Researcher: The target is a 6-phosphogluconate dehydrogenase NADP-binding domain-containing protein, with this sequence: MSMRVSIVGMGKTGTLAAQRLLAADPDIALTLYDIEPGRCEDFRGSATLATSAREALEESDTIVLALPREREIDRTLERFSDGNVTAPVAGKLIVDLEPPCAERAHSLDQAIVAAGGRYTCAPLRATADAPGAEARLLNALALGG

The starting design is a 65-residue minibinder: PTAEELDLMEHIEEAREAMRKFARLARENPGTRDGRLYVLVYKLLRAMAASVIALLEAAKRRRLA

Co-folded model of the target and the binder:
Amino acid sequence: MSMRVSIVGMGKTGTLAAQRLLAADPDIALTLYDIEPGRCEDFRGSATLATSAREALEESDTIVLALPREREIDRTLERFSDGNVTAPVAGKLIVDLEPPCAERAHSLDQAIVAAGGRYTCAPLRATADAPGAEARLLNALALGG
Amino acid sequence: PTAEELDLMEHIEEAREAMRKFARLARENPGTRDGRLYVLVYKLLRAMAASVIALLEAAKRRRLA
């Protein structure tokens, strides 16, 4: 039985997560979404490329968020000014690789739980402040450390 | 230590804290889909921490050279 996992956000963190998950579990049923569809193209054939965040959420039991901005998380979860999550998260585990500050992460956790989901933070931020640091980080992770 | 080194040290500590969390979650959920995912997330965090440690060591070598 394959684990069904979606990654929403395919910047540096999401790309790294996709590469590592595919390497670690070759049977994983991985779905990818990014507002910039070109960011998912290297994974065609290895993962399903979703056409919307909602489609990505519907495809999987586990949702990995790799979105650096809180507004992008809110958009993905269809979370509006009242703070309620209206995206289909019921029964799903949400794993946030780029969580907001602790206070805002707590608020997000409460909103996801109220909508029937579960939320946990697994901070996996790239520390690519210098030229080449990003490439070194990705190479080290590809080699398994 | 430089500001870069201190930032890298903070990220390492954050990753180690997360690794402890997911190791615990995996132990609490043996033989389940969630448990398998927690193991994968733990492995991802371990690989990231190793890479950040390598970056920290490189920054230290540049400072001491």

Where does it sit?

Modeller: Its first helix lies along target residues T120 to T127, mostly loop. Its second covers the target's helical A17 and R20 and strand residues T62 and L93. All structures and binding changes here are computed, not measured.

Researcher: Binder L45, in the second helix, touches target A122. Would you keep L45→H or drop it?

Modeller: Keep it; predicted binding improves greatly. Histidine hydrogen-bonds to the backbone of target A122 and P123 and rests against L124, while binder D7 and H11 gain bonds to target R125. The ring probably anchors the loop through polar groups that leucine lacks. This becomes the best design so far.

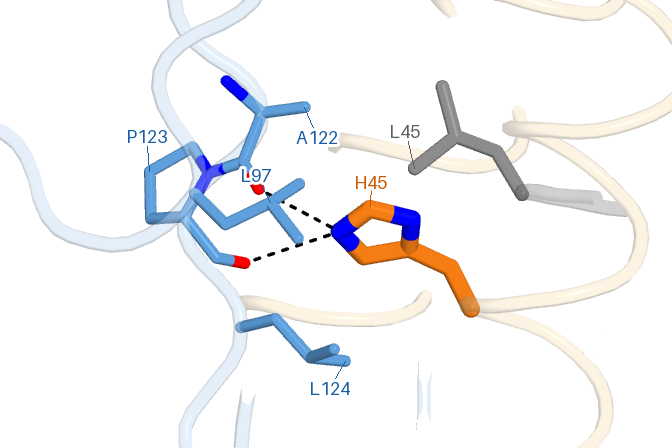
L45→H near target A122, P123 and L124, with the old side chain gray, the new one orange and target residues blue. The close-ups each come from a single predicted structure, whose polar contacts are dashed; the text follows the consensus of the predictions, so the two can differ.

Researcher: Binder A18, in the first helix, has no steady contact in that design. Does A18→M improve recognition?

Modeller: Yes, predicted recognition improves. Methionine reaches target A122 and P123, probably filling space that alanine leaves empty. It is carried forward with H45.

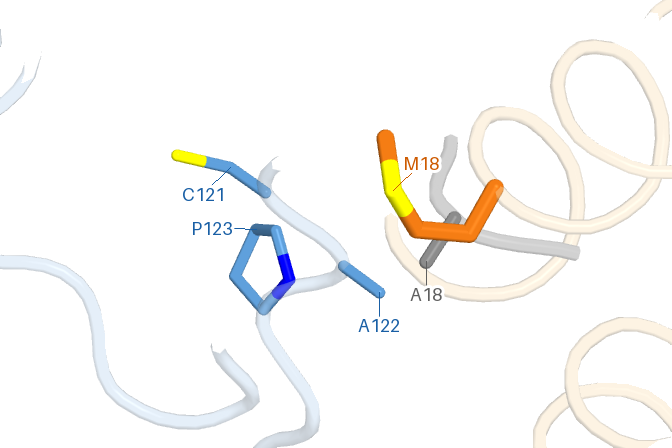
A18→M beside target C121, A122 and P123.

Researcher: Binder E14, in the first helix, forms a salt bridge with target R125. Tighter or looser after E14→D?

Modeller: Neither, really, in the prediction. The shorter aspartate hardly reaches R125, suggesting that this bridge is dispensable. E14 stays.

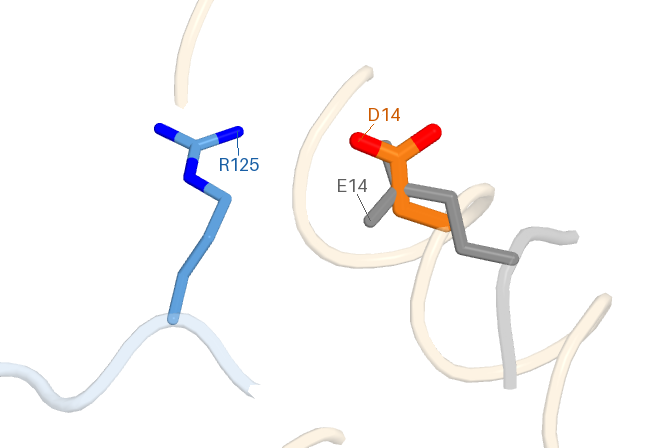
E14→D beside target R125.

Researcher: Binder L44, in the second helix, nestles among target A17, R20, L97 and L124. Should L44→F be avoided?

Modeller: Yes, predicted binding drops sharply. Phenylalanine still meets A17 and R20 but loses L97 and L124. Its flat, rigid ring probably fits this recess less well than branched leucine does.

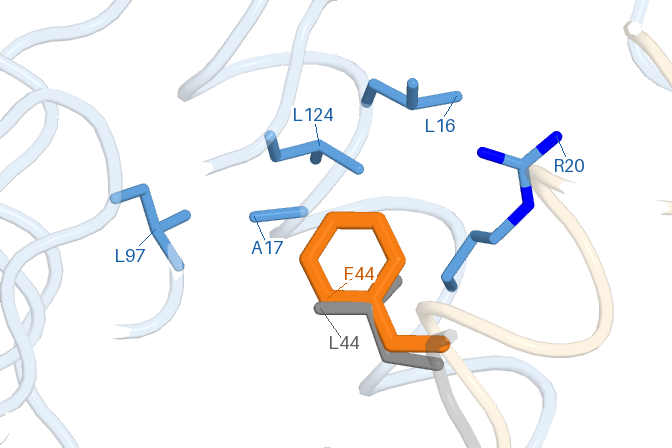
L44→F among target A17, R20, L97 and L124.

Researcher: A turn along, binder A47 touches target R20. With A47→K, does the binder hold on any differently?

Modeller: Not really; the modelled hold is much as before. Lysine also lies against R20, with no evident cost from the like charge. A47 stays.

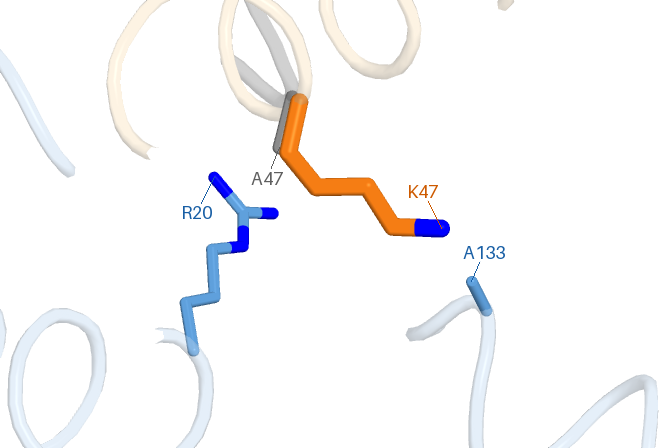
A47→K near target R20 and A133.

Researcher: Binder L40, in the second helix, contacts target L21 and A24. How do you rate L40→S?

Modeller: Harmful, most likely, according to the prediction. Serine only grazes target M3 and L21, and seems too small and polar to cover this hydrophobic patch. L40 stays.

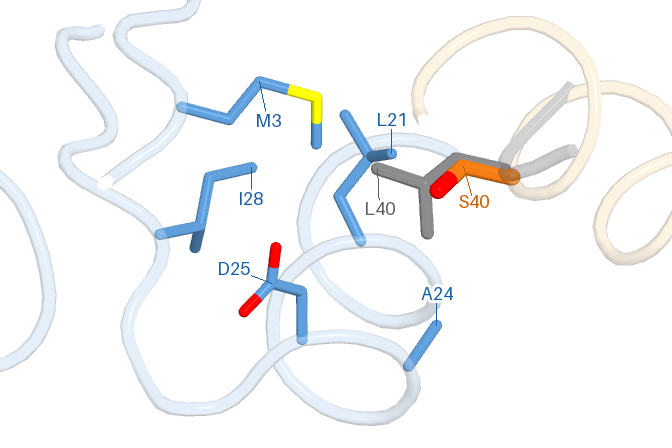
L40→S near target M3, L21 and A24.

Researcher: Binder H11, in the first helix, touches target R125 and T127 and hydrogen-bonds to the R125 backbone. Keep H11→E or drop it?

Modeller: Drop it; predicted binding suffers. Glutamate gains a salt bridge to R125 and a hydrogen bond to T127, but the backbone bond disappears. That bond, or the ring's fit, may matter more than another charge pair.

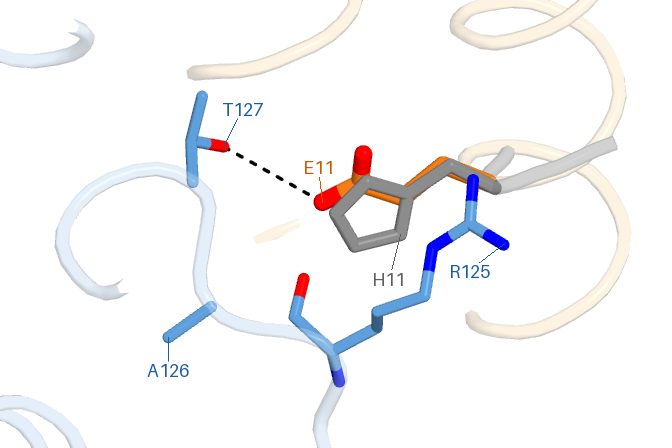
H11→E beside target R125, A126 and T127.

Researcher: Binder R33, early in the second helix, pairs with target D61 and sits near the like-charged target R118. Does R33→K improve recognition?

Modeller: No; predicted recognition is essentially unaffected. Lysine preserves the salt bridge, so either positive side chain appears to serve. R33 stays.

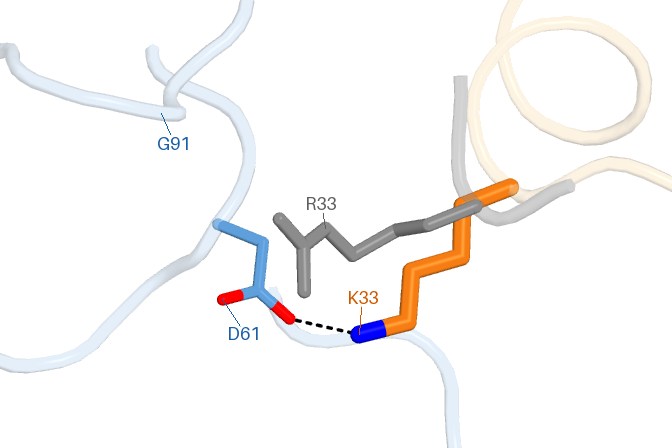
R33→K near target D61 and G91.

Researcher: Binder D7, in the first helix, has a salt bridge to target R125. Tighter or looser after D7→N?

Modeller: Neither, as computed. Asparagine hydrogen-bonds to R125 instead, so a neutral polar partner seems sufficient. D7 stays.

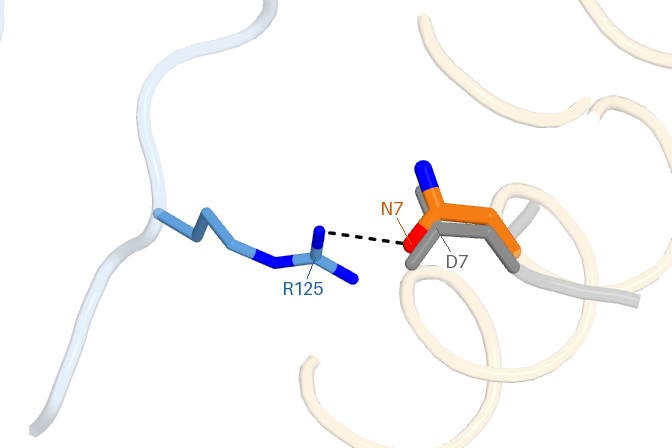
D7→N beside target R125.

Researcher: Back to binder E14 and its salt bridge with target R125. Should E14→W be avoided?

Modeller: Yes, binding is expected to drop. Tryptophan lies against target P123 and R125 and bonds to the P123 backbone. Although some contacts appear elsewhere, binder D7 loses its bridge, M18 leaves P123, and H45 no longer presses against target A122. Since aspartate is tolerated, bulk disturbing the loop contacts is a likelier cause than losing E14's bridge.

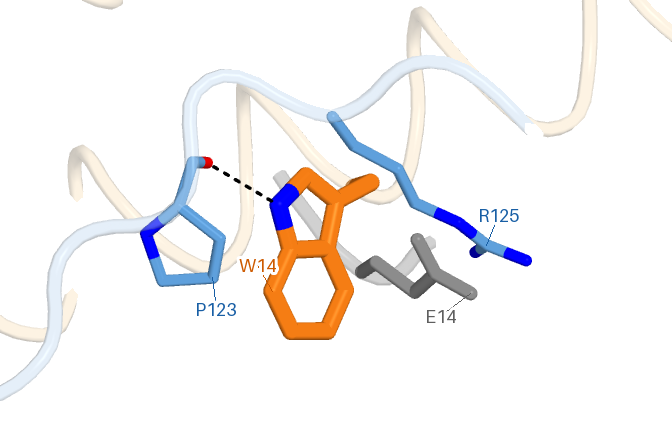
E14→W beside target P123 and R125.

Researcher: Binder L37, in the second helix, touches target M3, T62 and L93. Does the L37→Y mutant hold on any differently?

Modeller: Not really, in the model. Tyrosine hydrogen-bonds to target D61 and the R4 backbone and reaches V5, but gives up L93. Gains and losses may cancel, and L37 stays.

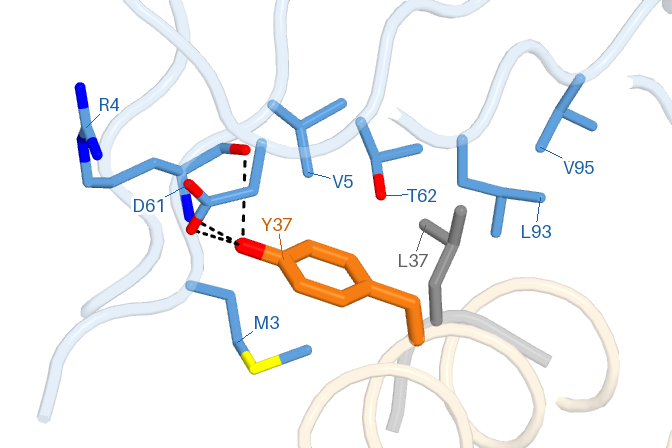
L37→Y among target M3, R4, D61, T62 and L93.

Researcher: In the first helix, binder D7 pairs with target R125, and binder F22 rests on target T120 and A122. How do you rate D7→L + F22→W?

Modeller: Very harmful, most likely; predicted binding is far weaker. The mutant cannot be placed reliably on the target, so contacts offer no explanation. Leucine cannot make a polar bond to R125, and tryptophan may crowd the site, but neither substitution is isolated. Both are dropped.

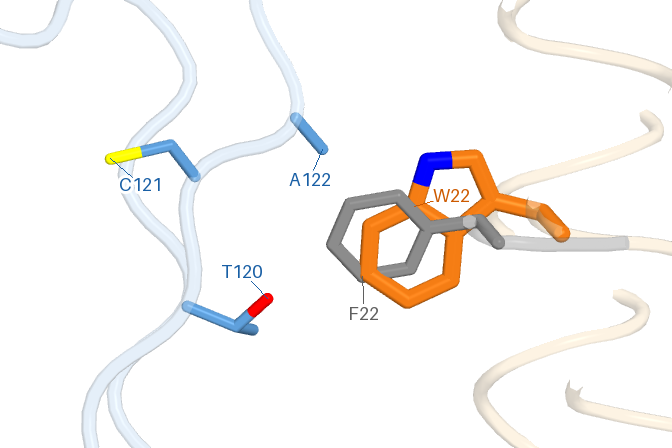
F22→W near target T120, C121 and A122.

Researcher: Binder R33 pairs with target D61, and binder H45 bonds to the backbone of target A122 and P123. Keep R33→H + H45→V or drop it?

Modeller: Drop it; predicted binding suffers badly, and no dependable bound arrangement emerges. Valine's side chain cannot hydrogen-bond, and histidine is shorter than arginine and mostly uncharged, so either substitution could contribute.

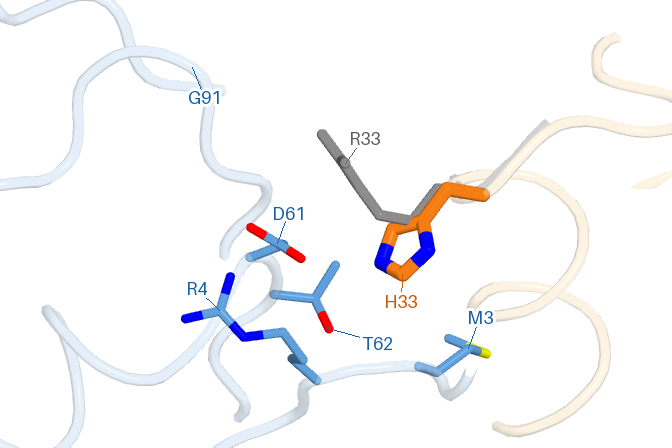
R33→H, with the mutant laid onto the earlier design's pose, near target M3, D61 and T62.

Researcher: In the second helix, binder L37 contacts target M3, T62 and L93, while binder M48 touches target L124. Does L37→T + M48→E improve recognition?

Modeller: Yes, modelled recognition improves. Threonine hydrogen-bonds to T62 and stays against L93. Glutamate keeps the L124 contact, forms a salt bridge with target R20, and bonds to the side chain and backbone of target T127, linking helix and loop. Well-matched polar groups probably help, though the credit cannot be divided. With both added, this is the best design so far.

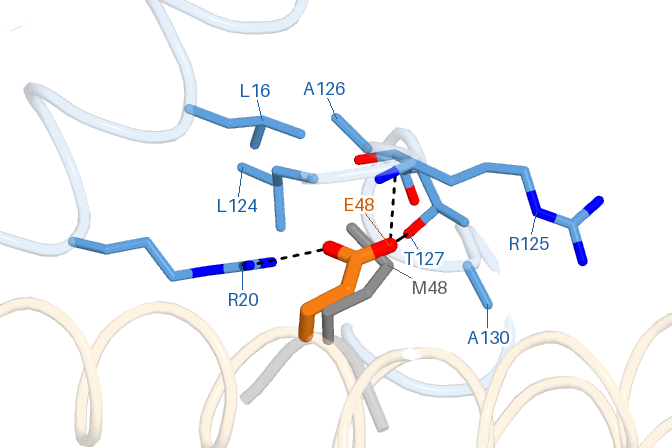
M48→E among target R20, L124, A126 and T127.

Researcher: Binder H45 grips the backbone of target A122 and P123, while binder R61, near the second helix's end, has no steady contact. Tighter or looser after H45→V + R61→E?

Modeller: Looser, in the prediction. Neither new residue engages the target consistently, and binder E48 loses touch with target A126. The missing histidine bonds are the likeliest cause, although the charge reversal may contribute. Neither substitution is kept.

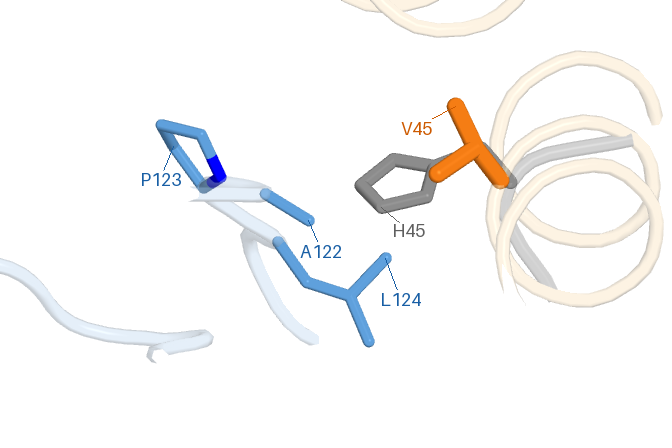
H45→V beside target A122, P123 and L124.

Researcher: Binder K21, in the first helix, hydrogen-bonds to target T120 and the C121 backbone. Should K21→Q be avoided?

Modeller: Not necessarily; it is predicted to be neutral. Glutamine merely brushes C121, so the lysine's bonds seem to add little. K21 stays.

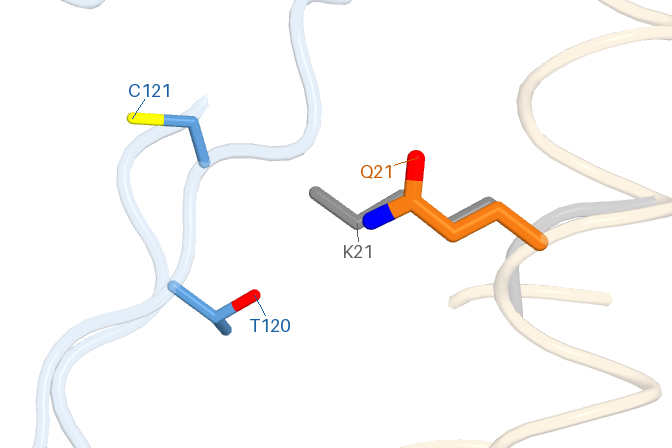
K21→Q beside target T120 and C121.

Researcher: Which design is best overall?

Modeller: The one carrying A18→M + L37→T + H45 from L45→H + M48→E. It is predicted to bind far better than the start, with a confidently modelled interface. Its sequence is: PTAEELDLMEHIEEAREMMRKFARLARENPGTRDGRTYVLVYKLHRAEAASVIALLEAAKRRRLA

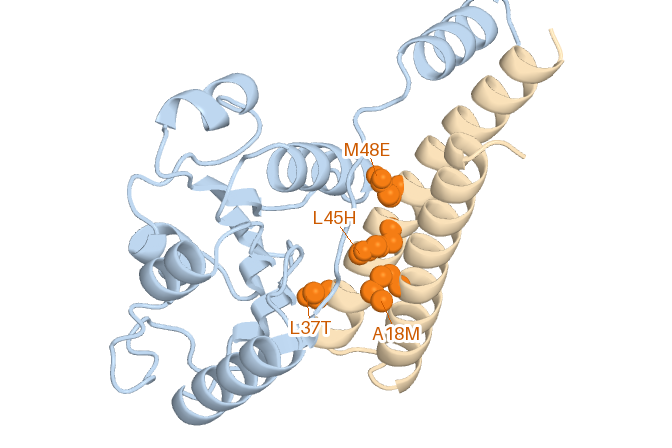
The final complex, with the target pale blue, the binder pale orange and side chains that differ from the start as orange spheres.

Researcher: What does this target want from a binder?

Modeller: The predictions favor hydrogen bonds to the backbone of the target's A122 to T127 loop, from histidine at binder position 45 above all, and also at 11. They favor fitted hydrophobic side chains nearby: methionine at 18 and leucine at 40 and 44. Threonine at 37 and glutamate at 48 are favored as a pair, reaching target T62, R20 and T127.

Binder positions 7, 14, 21 and 33 each tolerate a modest polar substitution, and 47 accepts lysine. The predictions argue against tryptophan at 14, phenylalanine at 44, serine at 40 and glutamate at 11, as well as D7→L + F22→W and both pairs containing H45→V. Extra contacts alone are no guide, because a side chain that gains some can displace others.